# Designing a minibinder against a Bacillales PRD domain-containing protein

The target is a PRD domain-containing protein from Bacillales.

Target sequence: MDATLKERVDLLHDTNQINDEIYHRLPGIFDEVEKYLDVILTEENAGSFASHVSVALQRISENNPVTEISDELKSVIEANPKYYQFAKEVLSAGSLNVDAEAAFITLYFCLLTGEENA

Starting binder: SERVVRQVLEILKRMIPNASAEELEIIADILDVIEGPVRRGMSESVRRLLEEVRAAVREAQRRR

Modelled complex:
Amino acid sequence: MDATLKERVDLLHDTNQINDEIYHRLPGIFDEVEKYLDVILTEENAGSFASHVSVALQRISENNPVTEISDELKSVIEANPKYYQFAKEVLSAGSLNVDAEAAFITLYFCLLTGEENA
Amino acid sequence: SERVVRQVLEILKRMIPNASAEELEIIADILDVIEGPVRRGMSESVRRLLEEVRAAVREAQRRR
């Protein structure tokens, strides 16, 4: 994990925006994202993504994911089924409905790779 | 890729009229990721689209 991304994640933890379990999972999660997408995550390209994933995991841990899925987010899922499936694996939500959360993460994946349809 | 950025911006633009306050925050965060690459090397049409979507987010946030 890039040092400036670590600083961002440390701040989220120090300000109680994410719990200990999530904090300790994040380095492994970002490593998996880098391997899957074949990208290097830095503060410059992924600071907002890192915060988003961290806070989304916290929402899920509180049984409070974003649940309403617009037609626009449904189209993102349909156009990017592999990114969507991987986003759901990153979220590890079990039986919770995280389609909207995974759709937003799918958009970030498209931006990180410069690709659609993966 | 400029095509992907344009497609994402159009998706975000269409979401804004009905977006919740939480969704507007997420959209704004995504726009922050897009801004650097757009300013450094993308077409004027994509730059204008980014500014249009940012303005729409600000307007929607005022209404919430």

Every structure and every statement about binding here comes from a computed prediction, not a measurement.

## The binder's first helix

What does S1→F/R14→F do, given that the binder's S1 grazes target G114 and its R14 rests against target E72?

Prediction: Affinity is expected to fall sharply. F1 lies against target L111 and G114, and F14 stays beside E72. Losing a positive charge near that glutamate may hurt, as may bulk at the binder's tip, but this mutant cannot separate the two.

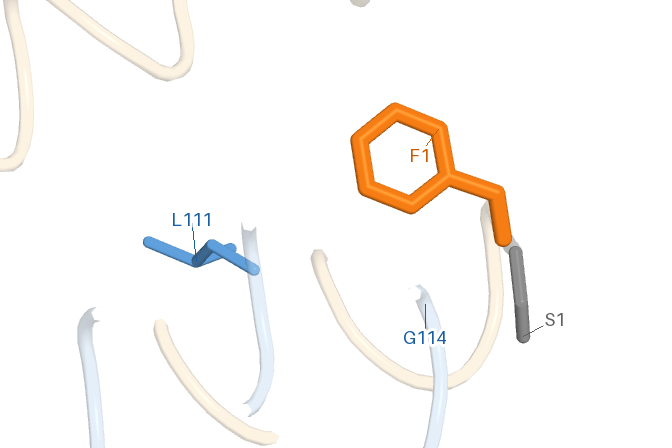
S1→F beside target L111 and G114, with the old side chain gray, the new one orange and target residues blue. Here and below, any dashes link polar atoms that lie close in one sampled model; the text goes by what most predictions agree on, which may be fewer bonds.

The binder's V8 sits against target L107 and L111. How does V8→W fare?

Prediction: Predicted affinity decreases greatly, and the mutant cannot be placed on the target with confidence. Tryptophan is probably too large for the space beside these leucines.

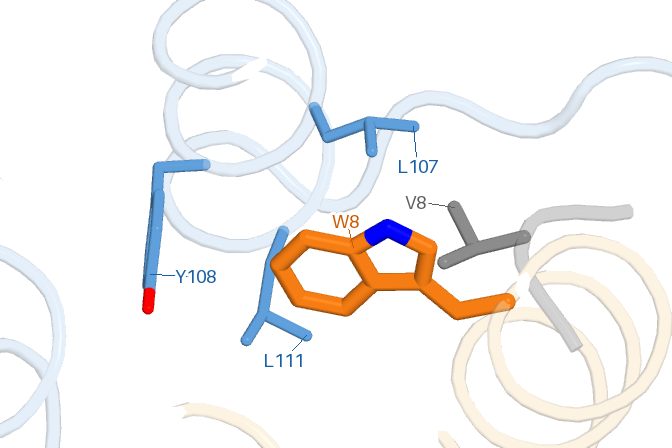
V8→W with target L107, Y108 and L111.

## The faces of the first and second helices

In the binder's second helix, I30 contacts target Y108. What follows from I30→L?

Prediction: Predicted affinity increases, and this mutant becomes the parent sequence, the base for further edits. L30 reaches target L107 as well as Y108, although binder D29 loses its backbone hydrogen bond to target S48. Leucine branches farther from the backbone, which may suit this nonpolar patch.

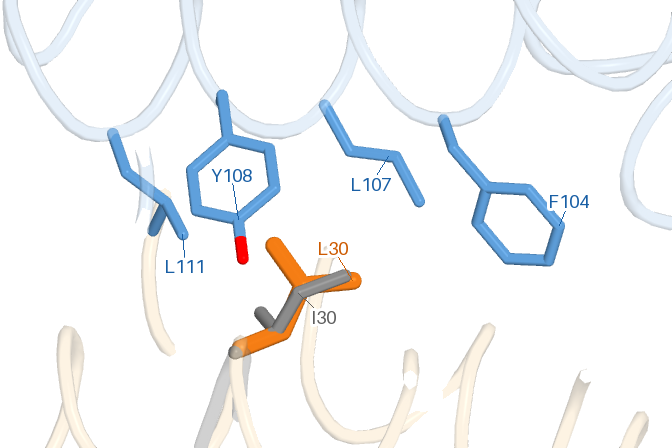
I30→L among target F104, L107, Y108 and L111.

What about I11→T, where the first helix leans on target V76?

Prediction: Modelled binding holds steady, and the parent sequence is kept. The smaller, more polar T11 only brushes target E72 and V76, suggesting that close packing here contributes little.

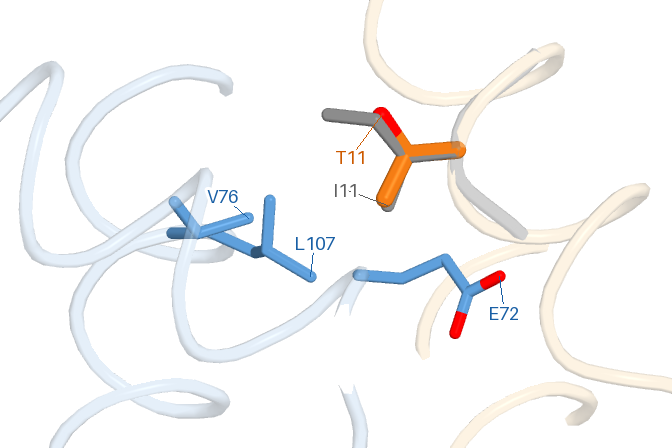
I11→T near target E72, V76 and L107.

The binder's D29 now only skims target S48 and Y108. What does D29→G do?

Prediction: The edit is expected to enhance affinity and joins the parent sequence. The backbone hydrogen bond to target S48 returns, binder L30 gains one to target Y108, and binder S1 settles against target G114. Removing the acidic side chain may let the helix sit closer.

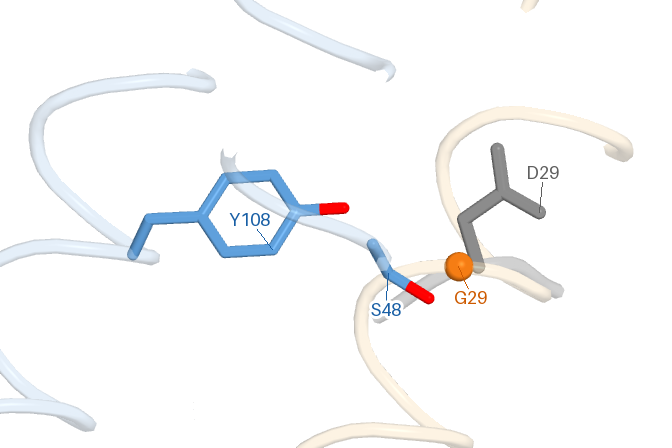
D29→G facing target S48 and Y108.

In the second helix, E23 lies against target F104, while P37 has no lasting target contact. What comes of E23→S/P37→L?

Prediction: The pair is predicted to boost binding, and both edits are carried forward. Binder S23 and S20 hydrogen-bond to target E68, and L37 meets target L111, while binder E22 loses its salt bridge to target R59. Replacing an acid near E68 could help, as could exchanging a helix-straining proline for leucine, but neither edit is tested alone.

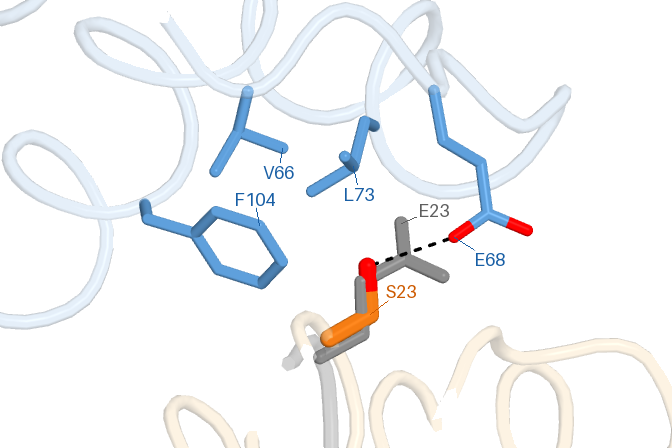
E23→S with target V66, E68, L73 and F104.

How does I11→Y play out at the binder's contact with target V76?

Prediction: Predicted affinity hardly moves, so the edit is not kept. Y11 spreads over target E72, S75 and V76. Binder E22 regains its salt bridge to target R59, but binder Q7 loses its hydrogen bond to target E116. Position 11 seems to accept both small and large side chains.

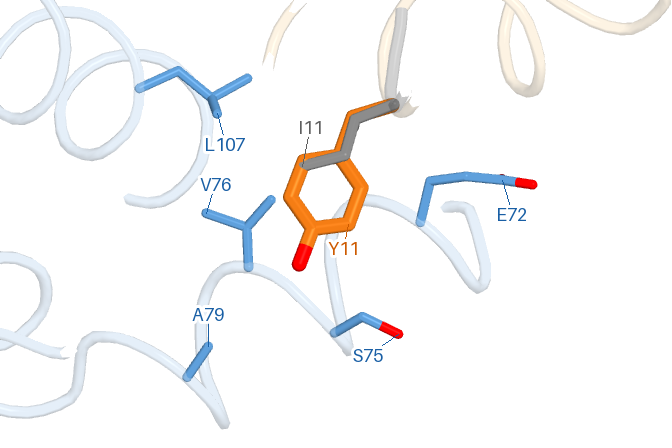
I11→Y beside target E72, S75, V76, A79 and L107.

In the current parent sequence, G29 lightly touches target S48 and Y108. What happens with G29→F?

Prediction: This edit is expected to reduce affinity severely. F29 reaches target H52, but binder L30 loses its backbone hydrogen bond to target Y108. The ring probably props the helix away from a surface that glycine lets it approach.

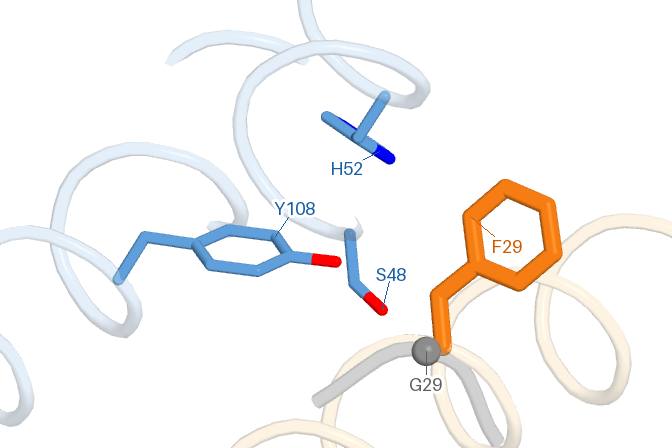
G29→F with target S48, H52 and Y108.

The binder's I26 nestles against target H52 and F104. What is the effect of I26→L?

Prediction: Computed affinity stays about level, and isoleucine remains. L26 adds target V66 to its partners, binder G29 makes a backbone hydrogen bond to target Y108, and binder L30 reaches target F104. Despite the extra contacts, the two isomers seem to fill this site equally well.

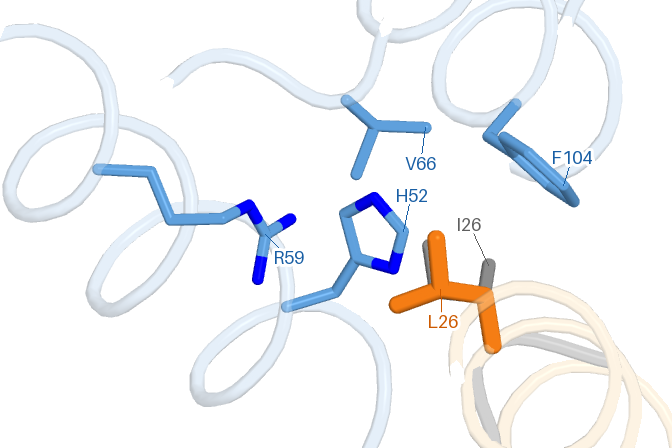
I26→L among target H52, R59, V66 and F104.

## The target's tail and the surface around V66

At the binder's tip, S1 rests on target G114. What does S1→H bring?

Prediction: Predicted affinity decreases. H1 keeps that contact and hydrogen-bonds to the backbone of target L111 and G114, so the contacts do not explain the loss.

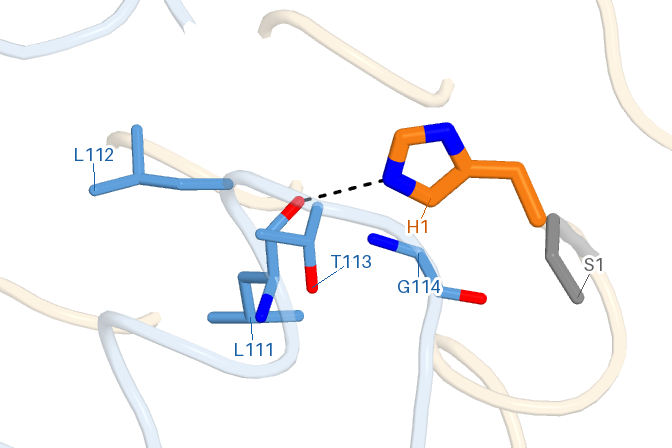
S1→H beside target L111, L112, T113 and G114.

How does E22→A turn out, where the second helix meets target V66?

Prediction: Expected binding is much the same, and the parent sequence stands. A22 scarcely reaches target V66, so that contact appears dispensable.

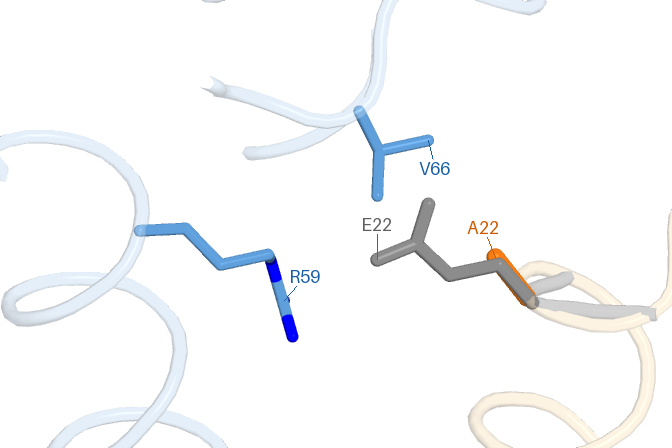
E22→A near target R59 and V66.

Binder I26 contacts target H52 and F104, and binder I34 contacts target L111. What results from I26→Y/I34→F?

Prediction: The mutant is predicted to diminish binding greatly. Y26 keeps its partners, adds target V66 and hydrogen-bonds to target R59 and E101, while F34 stays on L111. However, binder L37 loses target L111, and binder V4 loses target E116. One or both rings may crowd the interface and shift the binder.

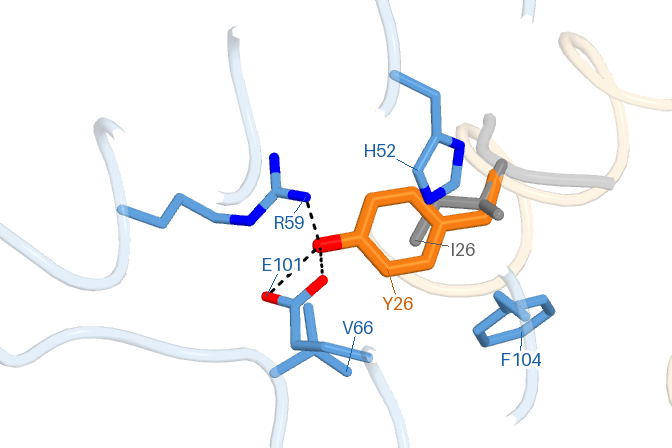
I26→Y with target H52, R59, V66, E101 and F104.

In the first helix, Q7 hydrogen-bonds to target E116. What does Q7→R change?

Prediction: Predicted affinity is essentially unchanged, and glutamine stays. R7 forms a salt bridge with target E116, which at a probably water-exposed chain end may be worth no more than the hydrogen bond.

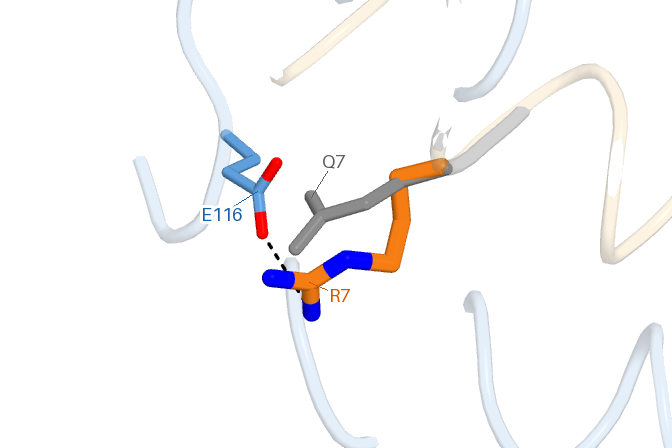
Q7→R facing target E116.

And Q7→K/R58→D, which alters the same partner of target E116 along with a third-helix residue that has no stable target contact?

Prediction: No real shift in affinity is expected, and neither edit is kept. K7 lies against target E116 in a salt bridge, while D58 stays out of the interface. As with arginine, the charge pair seems to add little.

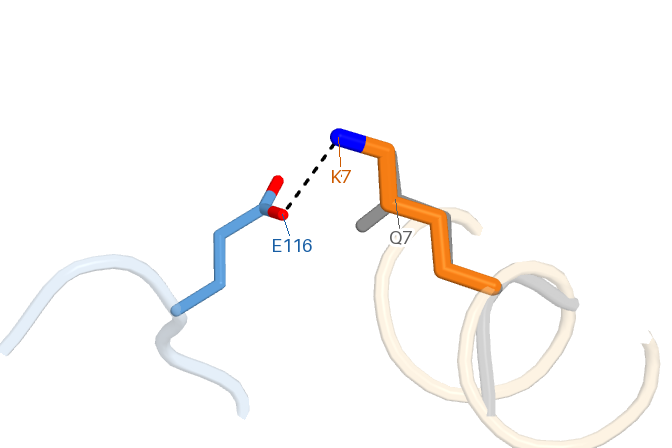
Q7→K beside target E116.

## The nonpolar contacts and the connecting loop

What does V8→L do where the binder meets target L107 and L111?

Prediction: It is expected to reduce affinity. L8 touches both leucines, but binder L37 loses target L111. Together with the tryptophan mutant, this suggests room for little more than valine.

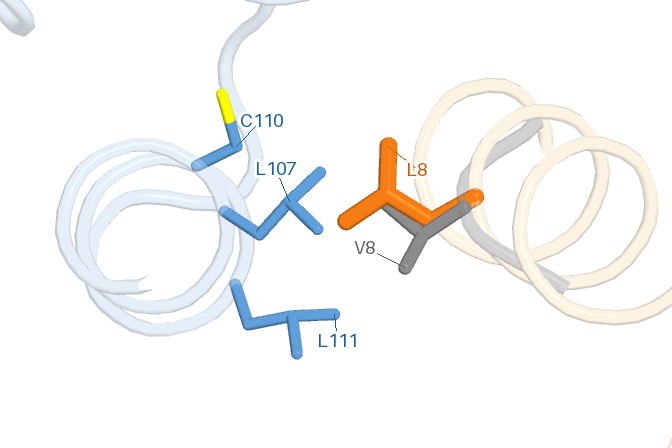
V8→L with target L107, C110 and L111.

How does I26→K fare at the binder's contact with target H52 and F104?

Prediction: Modelled binding weakens. K26 keeps both contacts and forms a salt bridge with target E101, binder E22 pairs with target R59, and binder L30 reaches F104. Yet binder S20 and S23 lose their hydrogen bonds to target E68. That loss, and the cost of partly burying a charge, may outweigh the gains.

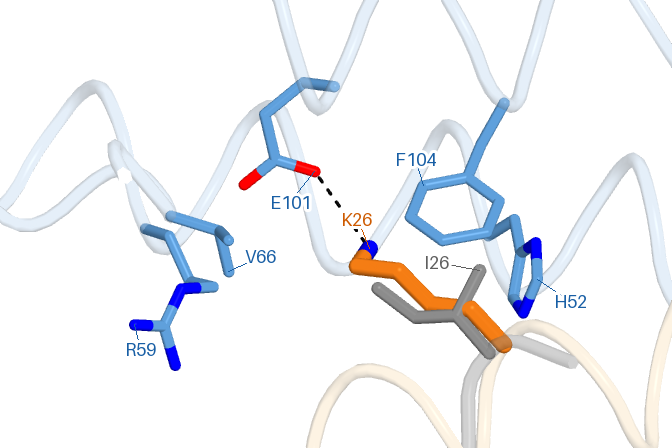
I26→K among target H52, R59, V66, E101 and F104.

Binder V4 tucks against target C110, G114, E115 and E116, and binder I11 against target V76. What follows from V4→D/I11→H?

Prediction: Predicted affinity decreases steeply. D4 only grazes target C110, T113 and G114, while H11 keeps V76 and hydrogen-bonds to target E72. Binder R3 and Q7 lose their bonds to target E116, and binder M15 leaves target F104. Since position 11 tolerates other edits, repulsion between D4 and the target's acidic tail is the likelier cause, though it is not isolated.

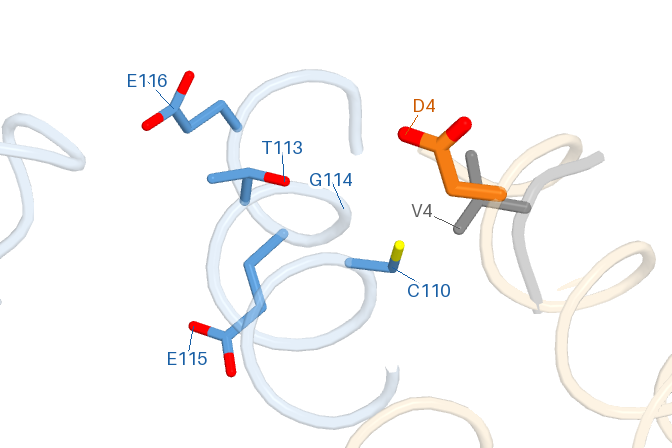
V4→D with target C110, T113, G114, E115 and E116.

Binder Q7 bonds to target E116, and binder M15 lies among target E72, L73 and F104. What about Q7→E/M15→R?

Prediction: A large loss of affinity is predicted, and no reliable binding arrangement emerges. E7 might repel target E116, and R15 might bring charge into a mostly nonpolar site, but their shares are unknown.

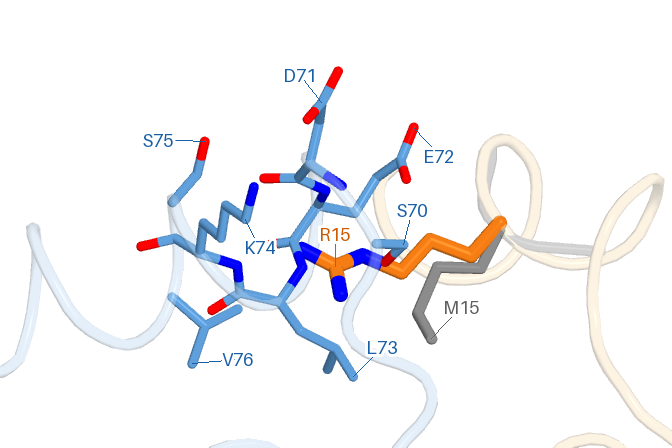
M15→R, overlaid on the parent's pose, with target S70, D71, E72, L73, K74, S75 and V76.

The binder's V5 brushes target L111, and its loop residue A19 brushes target E68. What comes of V5→A/A19→I?

Prediction: The pair is predicted to diminish binding. Both new residues keep the same faint contacts, while binder V4 slips off target E116. The contacts offer no clear explanation.

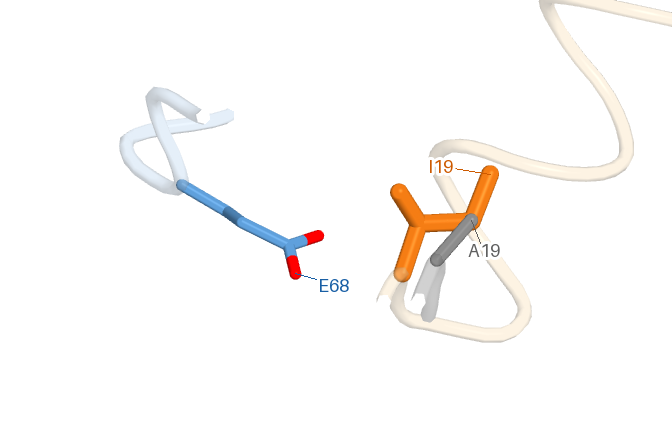
A19→I near target E68.

## The whole interface

The best design carries E23→S/D29→G/I30→L/P37→L, and its predicted affinity is far above that of the starting binder.

Final binder: SERVVRQVLEILKRMIPNASAESLEIIAGLLDVIEGLVRRGMSESVRRLLEEVRAAVREAQRRR

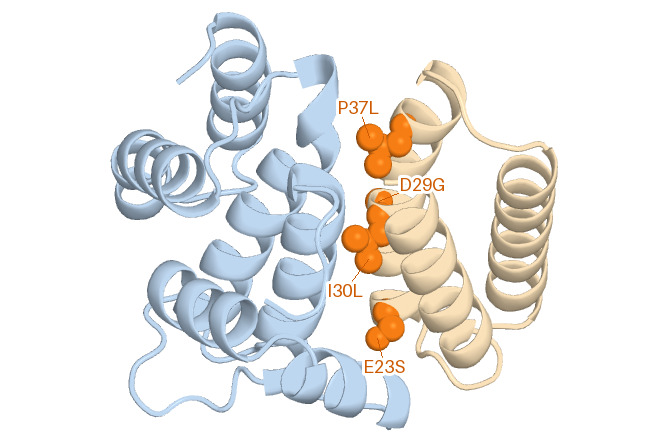
The final complex, with the target pale blue, the binder pale orange and side chains that differ from the start as orange spheres.

The predictions favor a binder that lays modestly sized nonpolar side chains over target F104, L107, Y108 and L111. That means valine at binder position 8, methionine retained at 15, isoleucine or leucine at 26, and leucine at 30, with V33, I34 and L37 gathered around target L111. Glycine is favored at 29, where the backbone approaches the target.

Around this core, the favored binder keeps S1 and V4 against the target's tail. Its polar contacts meet target glutamates: R3 and Q7 with E116, S20 and S23 with E68, and R40 with E44. There is some freedom at binder positions 7, 11 and 22.

The predictions disfavor larger side chains at 1, 8 and 29, and lysine at 26. On the evidence of paired edits only, they also argue against acids facing the target's tail, arginine at 15, and aromatic rings at 26 and 34. Extra contacts alone do not reliably raise predicted affinity, especially when they displace existing ones.